A tryptophan, set on a strand beside a highly charged loop, was the most distinctive residue of this site on IrtA, an iron import ATP-binding/permease protein from Actinomycetes. The binder was a nanobody of 125 residues. Nothing here was made or tested at the bench, so every structure and binding effect is a prediction.

The target sequence was: MVESTKTKSRGWQGAVLKLLGADDYELTVTSNEKVTDEYIRLGFTGGGLLTDRPVHPTMWVRIWFENKHGKLHQRAYTLVDPDPSDDSFYLEFAIHDGAATRWALSAEPGDTISSTFMGSKFAIPEPAPKGWLIAGDAAALPALNSLLDAISASTDPSVPATVWFEYAHESDKALPLRLRDQDTINWVKRDRDGDALIEAVQGAAFDATGHFGWVALDMKATRAVSGSFKNDYKLGKTGVKAQAYWRANAPES

The starting nanobody was: QVQLVETGGGLVQAGGSLRLSCAASGRTLSTYIIAWFRQAPGTEREFVALIRPGGGPYYADSVKGRFVISRDNDKNMAYLQMNSLKSEDTAIYYCGATTGRTYVGLSSVSAYAYWGQGTQVTVSS

The two are predicted to dock like this:
Amino acid sequence: MVESTKTKSRGWQGAVLKLLGADDYELTVTSNEKVTDEYIRLGFTGGGLLTDRPVHPTMWVRIWFENKHGKLHQRAYTLVDPDPSDDSFYLEFAIHDGAATRWALSAEPGDTISSTFMGSKFAIPEPAPKGWLIAGDAAALPALNSLLDAISASTDPSVPATVWFEYAHESDKALPLRLRDQDTINWVKRDRDGDALIEAVQGAAFDATGHFGWVALDMKATRAVSGSFKNDYKLGKTGVKAQAYWRANAPES
Amino acid sequence: QVQLVETGGGLVQAGGSLRLSCAASGRTLSTYIIAWFRQAPGTEREFVALIRPGGGPYYADSVKGRFVISRDNDKNMAYLQMNSLKSEDTAIYYCGATTGRTYVGLSSVSAYAYWGQGTQVTVSS
């Protein structure tokens, strides 16, 4: 979803950000590394972000990018390996045509970009589920890895995760997915606008009562996979956390 | 600790084939990502192929379609079948292992915690 927070008139958007001031952080780039030809990792210092805010699983910030029309557009990014001791973290970008990618590809150490912290409420369920059913893609890889790290640090770290990873590029198979020994991975190449992943999840259904589902894909697949986890896998409405990370065929932002 | 030893290198004519083996001791490979890298004189060690515990091999473009990585967890071995060899494939080949709990891409040398000593492959024209 391109949710620019109902952003107001245009050059005026910059003025509104300054007026709203609260919870804004100026991030400074410290590194720019190509992880694969289709995925990059930028290091940052948080301008006070991690001094002010405690780290939590899947923690994210909104980053303000200038689109090709000169207007600010925001996208949410999950913090990777946040370290409050020096207010540092990484953001990771799956390469696609859009304002975020254009900025990230050219960013150099010392460059700055504005962010807004909103916070999230996700926590590992208690009591610990019997297992995890997780579906994600490269856009959600930072959140997926943060989740896997949080499961490993939880009160019952032995709980296995079954992961479906939808990949768009063969090089996505070289991405650092933080699977544990007890986890299972299902690699599904994106095909038919996401239907291949949806069908793979639906076709593998079993009575997974007591498991917890986590879904982070495009809008269509998030809805369909979440529904399958709830109904076909028997997790129910409270047993799934689902968040669409992007929308296929959305207008360029 | 994982100890890795590569074998199977040697001299081969262009167009020929070799099969490299990576034997592990100390711990089982079954939960590790295994990769092959190679290094020609005067160059940096470059990625060739990787395979995850659950399968799903990935190859560098320069070897795709010619090389096949595989693993045999029962024998604690990984393999690199190299076909249609070219002179530019001449290098020392290293196998590496990692649990995958890393912040860098798996085609990067720095993703791998354990390495063998390498085996020389020389392709003559």
């Amino acid at each position: 979803m391109v949710e620019s927070t109902k952003t107001k008139s245009r050059g005026w958007q910059g003025a509104v950000l300054k007026l709203l001031g609260a919870d804004d952080y100026e991030l400074t780039v410290t590194s720019n590394e190509k992880v694969t030809d289709e995925y990059i990792r930028l290091g940052f210092t948080g301008g006070g972000l991690l001094t002010d805010r405690p780290v939590h699983p899947t923690m994210w910030v909104r980053i303000w990018f200038e689109n090709k029309h000169g207007k600010l557009h925001q996208r949410a990014y999950t913090l990777v390996d946040p370290d409050p001791s020096d207010d540092s973290f990484y953001l990771e970008f799956a390469i696609h045509d859009g304002a975020a990618t254009r900025w990230a590809l050219s960013a150099e150490p010392g460059d700055t970009i504005s962010s807004t912290f909103m916070g999230s409420k996700f926590a590992i369920p208690e009591p610990a589920p019997k297992g995890w059913l997780i579906a994600g893609d490269a856009a959600a890889l930072p959140a997926l890895n943060s989740l896997l790290d949080a499961i490993s640090a939880s009160t019952d770290p032995s709980v296995p995760a079954t992961v479906w990873f939808e990949y768009a590029h063969e090089s996505d198979k070289a991405l650092p997915l933080r699977l544990r020994d007890q986890d299972t991975i299902n690699w599904v190449k994106r095909d038919r606008d996401g239907d291949a992943l949806i069908e793979a999840v639906q076709g593998a259904a079993f009575d997974a009562t007591g498991h917890f589902g986590w879904v982070a894909l495009d809008m269509k697949a998030t809805r369909a996979v979440s529904g399958s986890f709830k109904n076909d896998y028997k997790l129910g409405k409270t047993g799934v956390k689902a968040q669409a990370y992007w929308r296929a065929n959305a207008p360029e932002s | 600790q994982v100890q890795l030893v590569e074998t199977g290198g040697g001299l081969v004519q262009a167009g020929g084939s070799l099969r490299l083996s990576c034997a592990a001791s100390g711990r089982t490979l079954s939960t590790y990502i295994i990769a092959w890298f190679r290094q020609a004189p005067g160059t940096e060690r470059e990625f060739v192929a990787l395979i995850r515990p659950g399968g799903g091999p990935y190859y560098a473009d320069s070897v795709k379609g010619r090389f096949v990585i595989s693993r045999d967890n029962d024998k604690n071995m990984a393999y690199l079948q190299m076909n249609s060899l070219k002179s530019e494939d001449t290098a020392i080949y290293y196998c590496g292992a990692t649990t995958g709990r890393t912040y860098v891409g798996l085609s990067s040398v720095s993703a791998y915690a354990y390495w063998g000593q390498g085996t020389q492959v020389t392709v003559s024209s």

Numbering runs sequentially along each chain, without an antibody scheme. That tryptophan, the target's W187, lay against the binder's R52 in CDR2, which also hydrogen-bonded to the backbone of target K173 and L175. The binder's L50 and Y58 covered the target helix ending at A174, and its T31 in CDR1 met target D181. In CDR3, R101 formed a salt bridge with target D149, Y103 leaned on target R41, and L106 made a main-chain hydrogen bond with target A174. This design was the first lead.

After R52→L, Y58→K and T102→A, the binder was predicted to bind more loosely, and the edits were dropped. It could not be placed reliably, so only the old contacts offered clues. Leucine could not supply arginine's hydrogen bonds, and lysine lacked the ring that had covered target E170, S171 and A174. T102 had only grazed the target, making the CDR2 edits the likelier causes, though none was isolated.

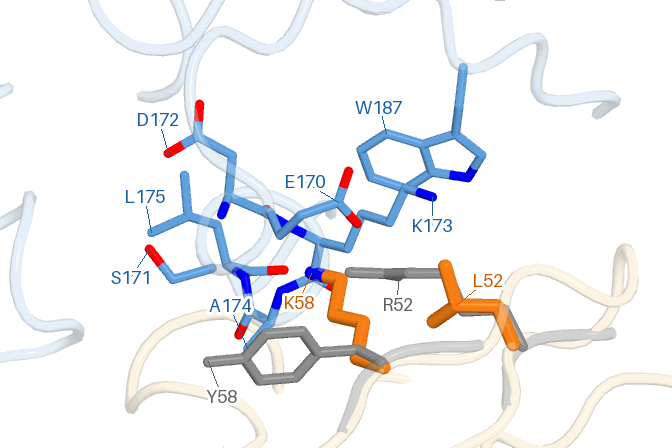
Y58→K and R52→L overlaid on the earlier pose near target E170 to L175 and W187, with old side chains gray, new ones orange and target residues blue. Dashes in these pictures mark polar contacts in a single prediction; the discussion ignores those that don't recur across predictions.

Carrying P53→L, G54→N and G100→N, the binder was expected to bind better and became the current lead. None of the old residues had engaged the target firmly. In CDR2, L53 now rested against target D181, while N54 met target L179 and hydrogen-bonded to the backbone of D183. In CDR3, N100 lay along target R178 and bonded to the backbone of L179. Asparagine suits an exposed loop because its amide can pair with free main-chain groups. The gain belonged to the edits jointly, and came despite the binder's R101 now sitting near the like-charged target R178.

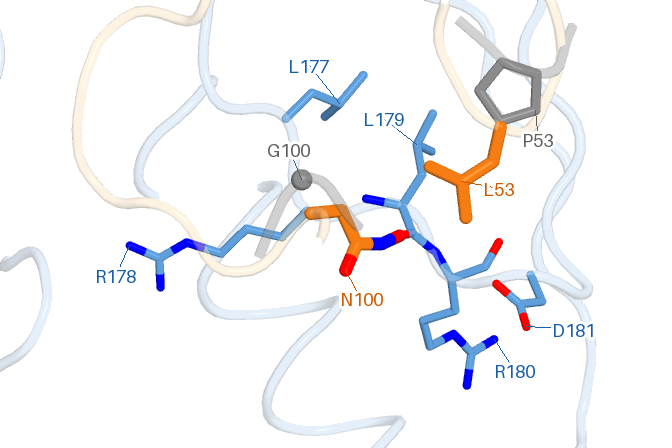
G100→N and P53→L beside the target loop from L177 to D181.

The V104→G mutant showed better predicted binding and took over as lead. In CDR3, the valine had only brushed target E33, V35 and P176, and the glycine still brushed V35 and P176, so the contacts did not explain the gain. Perhaps losing a branched side chain let the loop settle more comfortably.

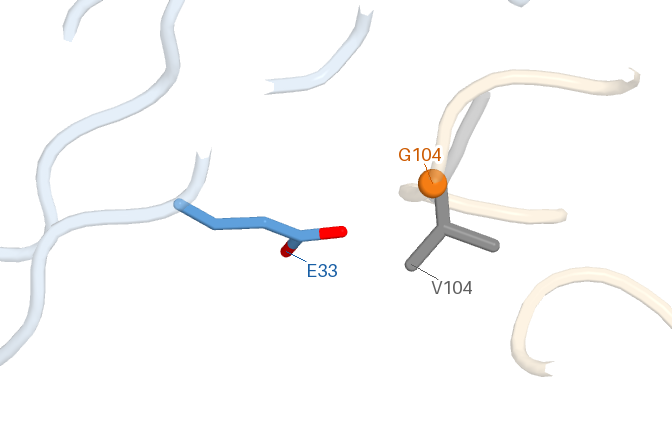
V104→G with target E33.

After L106→F, the binder was predicted to bind about as before, so the lead kept its leucine. The main-chain hydrogen bond to target A174 survived, while the side chain shifted from target A174 and L175 to L175 and P176. Elsewhere, the binder's Y103 picked up target Y90, and its N54 lost hold of target L179 and R180. This nonpolar patch apparently accepted either hydrophobic shape.

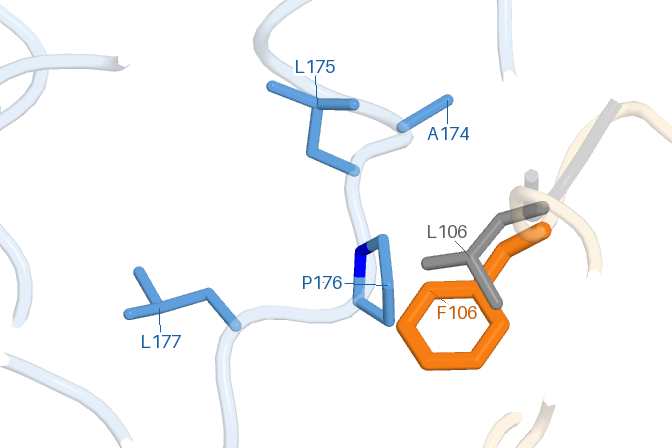
L106→F against target A174, L175, P176 and L177.

Carrying S107→K, the binder was computed to bind far worse than the current lead, and the edit was discarded. The serine, in CDR3, had made only glancing contact with target A174, and the mutant found no dependable placement. I suspect there was too little room for a long, charged side chain so close to the main-chain bond made by the binder's L106.

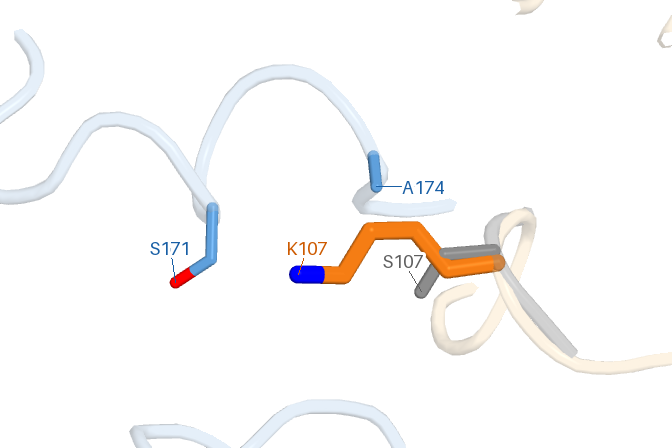
S107→K overlaid on the earlier pose near target S171 and A174.

The mutant with R52→W, N54→G and N100→E showed much poorer predicted binding and was set aside. Its position on the target was uncertain. In the lead, these binder residues had hydrogen-bonded along the target backbone, R52 to K173, L175 and L177, N100 to R178 and L179, and N54 to R180 and D183. Tryptophan could hardly reproduce arginine's spread of donors, glycine had no side chain to offer, and glutamate could not donate as an amide does. Any of these might have been responsible.

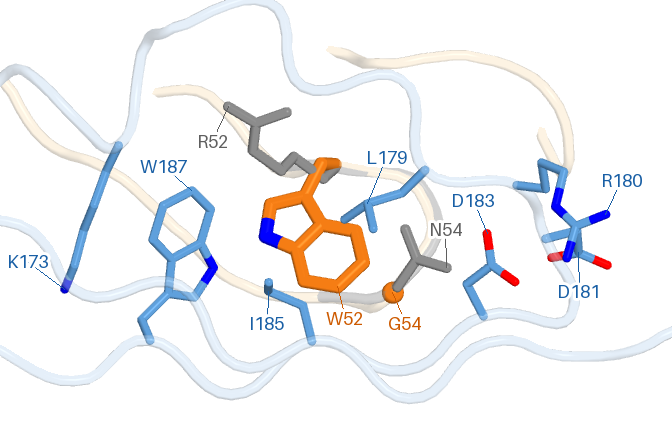
R52→W and N54→G overlaid on the earlier pose, with target K173, L179 to D181, D183, I185 and W187.

After L50→D, Y103→F and G104→A, the binder was expected to bind far more loosely, and the lead stood. No reliable complex emerged. Aspartate put a charge where leucine had covered the methyl group of target A174, a plausible penalty. However, the ring beside target R41 also lost its hydroxyl, and binder position 104 regained a side chain, so the causes could not be separated.

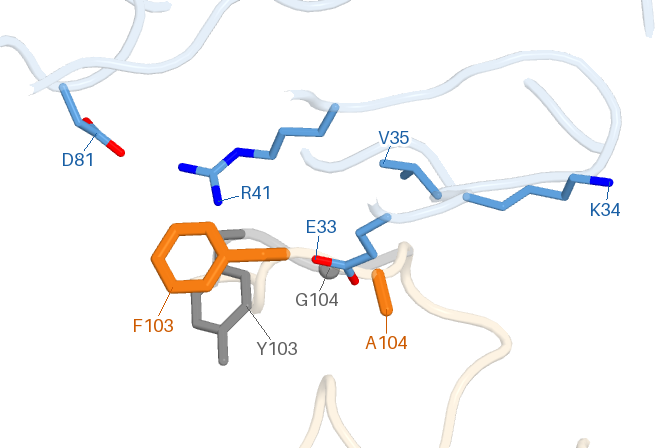
Y103→F and G104→A overlaid on the earlier pose near target E33 to V35, R41 and D81.

Carrying N54→W alone, the binder was predicted to bind far worse than the current lead, which kept its asparagine. That residue had nestled against target L179 and bonded to the backbone of R180 and D183. The mutant had no trustworthy pose. Since earlier designs had docked with glycine here, the bulk of the indole probably mattered beyond the loss of those bonds.

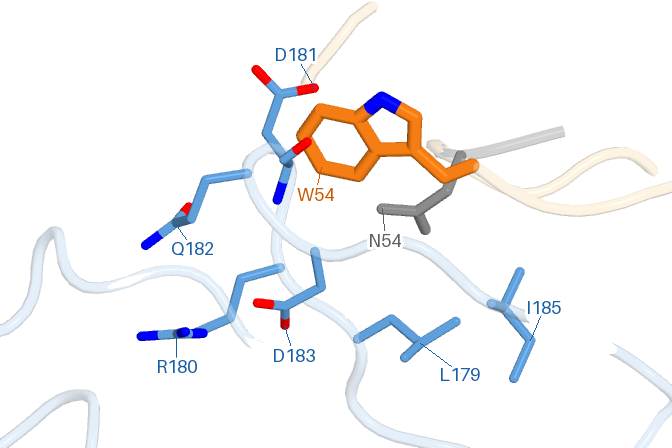
N54→W overlaid on the earlier pose beside target L179 to D183 and I185.

The G105→A mutant showed better computed binding and became the lead. The glycine in CDR3 had merely skimmed target V35 and A174, whereas the new methyl group sat against V35, a natural nonpolar pairing. The interface also adjusted around it. The binder's Y58 gained a hydrogen bond to the backbone of target E170, its L106 reached target P176, and its N54 traded target L179 and R180 for D181. Binder L50 lost contact with target A174. Filling a small gap beside V35 seemed the simplest explanation.

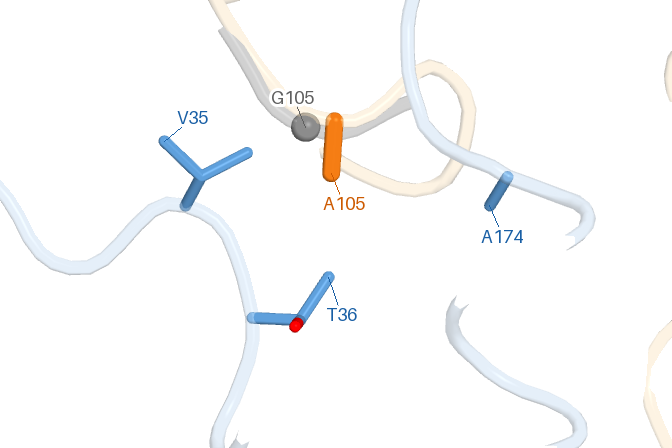
G105→A with target V35, T36 and A174.

After S107→T, the binder was predicted to bind more loosely, and serine stayed. Both residues only grazed target A174, though a salt bridge between the binder's framework K64 and target E170 disappeared. The local contacts explained little, but together with the lysine result this suggested a cramped position where even an extra methyl group carried a cost.

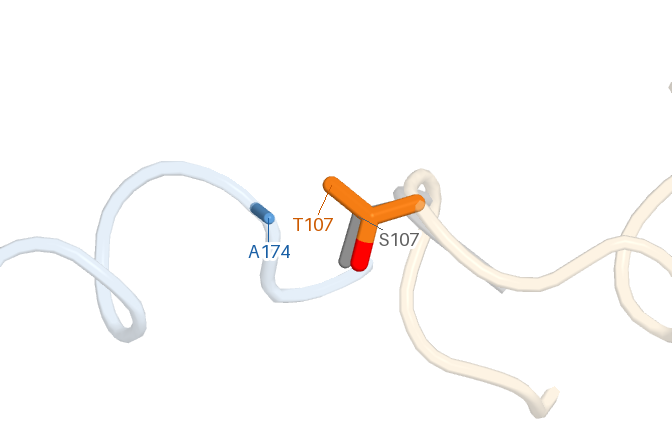
S107→T next to target A174.

Carrying R52→F, the binder was expected to bind far worse than the current lead, and the edit was rejected. The mutant could not be positioned with any certainty. A phenyl ring might seem a good partner for target W187, but it could not hydrogen-bond to the backbone of target K173, L175 and L177. I took this to mean that arginine's polar head mattered here, a reading that also fitted the mutants containing leucine or tryptophan at this position.

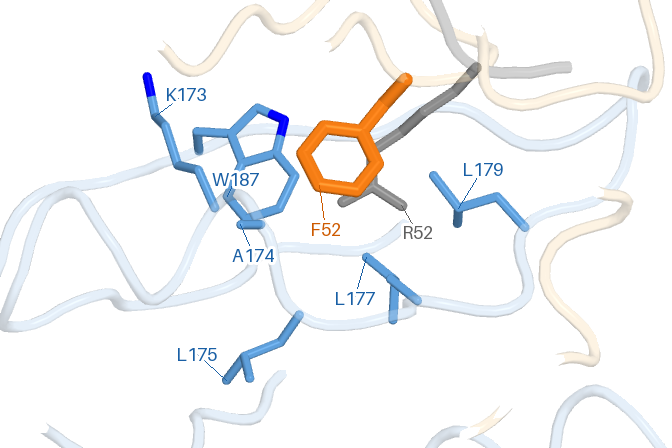
R52→F among target K173, A174, L175, L177, L179 and W187.

The R101→N mutant showed essentially unchanged predicted binding, so the lead retained arginine. That arginine had formed salt bridges with target D81 and D149 while lying close to target R178, and the asparagine only brushed R178. Relief of repulsion may have offset the lost attraction. The binder's Y103 also lost its contact with target D81, and both Y58 and K64 lost their bonds to target E170, which made the K64 bridge a doubtful explanation for the earlier threonine result.

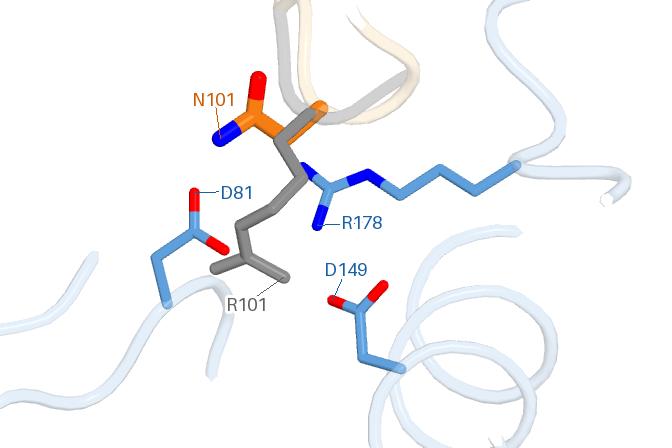
R101→N with target D81, D149 and R178.

After L53→W, N54→W and S107→W, the binder was computed to bind far more loosely, and none of the edits was kept. There was no credible docking to inspect. In the lead, L53 had lain against target R180 and D181, with N54 alongside and S107 near target A174. Tryptophan at binder position 54 had already been very costly alone, so this said little about the other substitutions.

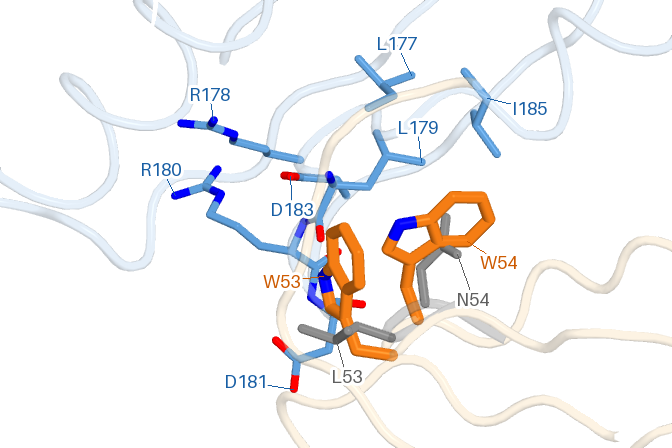
N54→W and L53→W overlaid on the earlier pose along target L177 to D181, D183 and I185.

Carrying G56→Y, G104→R and S107→T, the binder was predicted to bind far worse than the current lead, which again stood. Its binding mode was left unresolved. Threonine alone had cost less, so the other edits probably added to the damage. Arginine may have crowded target V35 and P176, while G56 in CDR2 had made no lasting target contact, leaving the tyrosine's effect unexplained.

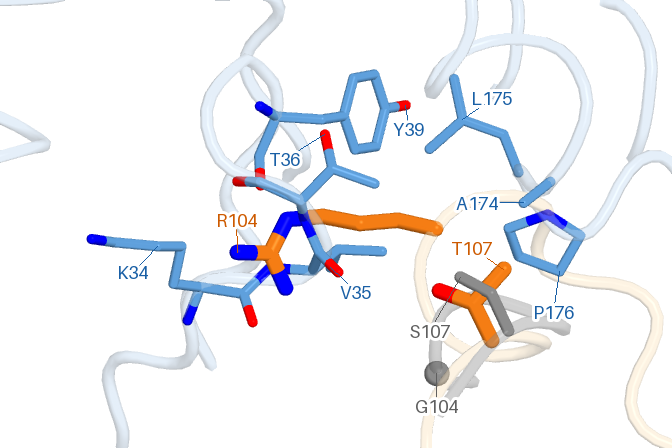
G104→R and S107→T overlaid on the earlier pose near target K34 to T36, Y39 and A174 to P176.

The mutant with L53→I, Y58→R and A105→S showed much poorer predicted binding and was not carried forward. It settled into no convincing orientation. Arginine removed the ring that had covered target K173 and A174 and the hydroxyl available to the backbone of E170. Serine put a polar group against target V35, and isoleucine moved the branch point beside target R180 and D181. Each was a plausible cost, but none was tested alone.

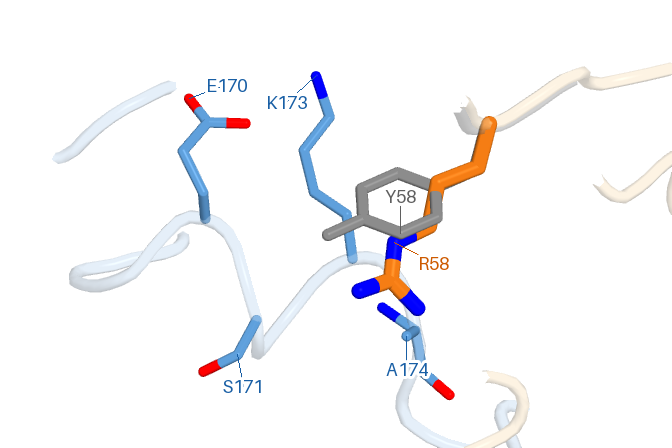
Y58→R overlaid on the earlier pose against target E170, S171, K173 and A174.

After L106→H, the binder was expected to bind far more loosely, and leucine remained. It had rested on target A174 and P176, whereas the mutant could not be docked reliably. Phenylalanine had been tolerated here in an earlier lead, so the polarity of the imidazole was a likelier problem than its size.

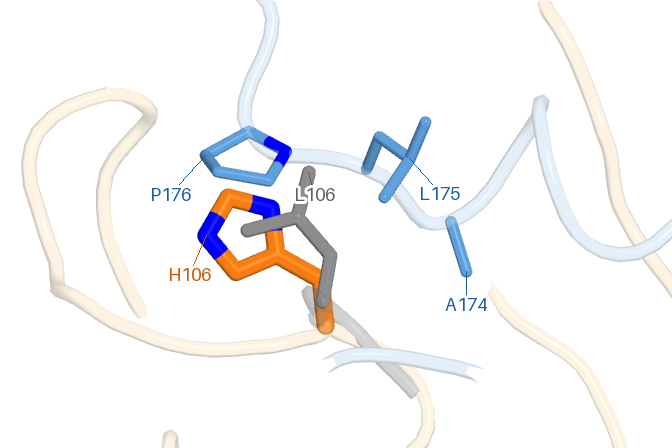
L106→H against target A174, L175 and P176.

The best design overall carried P53→L, G54→N, G100→N, V104→G and G105→A. It was predicted to bind far better than the starting nanobody, although its modelled interface was only moderately confident.

Its sequence was: QVQLVETGGGLVQAGGSLRLSCAASGRTLSTYIIAWFRQAPGTEREFVALIRLNGGPYYADSVKGRFVISRDNDKNMAYLQMNSLKSEDTAIYYCGATTNRTYGALSSVSAYAYWGQGTQVTVSS

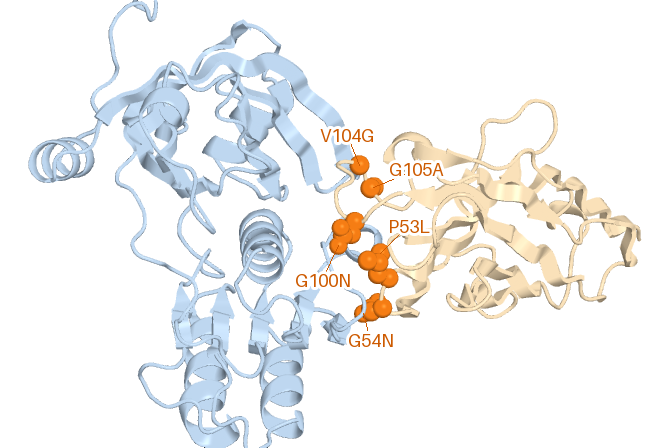
The whole final complex, with the target pale blue, the binder pale orange and the side chains that differ from the start as orange spheres.

Taken together, the predictions favored a binder that hydrogen-bonded to the target's exposed backbone from K173 to D183. That meant arginine at binder position 52, beside target W187, and the main chain of position 106 paired with target A174. Asparagines at 54 and 100 extended this bonding, with leucine at 53 resting on the same loop, though their benefit was only seen as a set. Tyrosine at 58 covered the target helix and was never replaced alone, while the salt bridges from binder R101 appeared dispensable.

In CDR3, the predictions favored a close fit near target V35, A174 and P176, with glycine at binder position 104, alanine at 105, leucine or phenylalanine at 106 and serine at 107. They argued against trading the arginine at 52 for a hydrophobic residue, placing a bulky ring at 54, putting a polar ring at 106, or enlarging the serine at 107.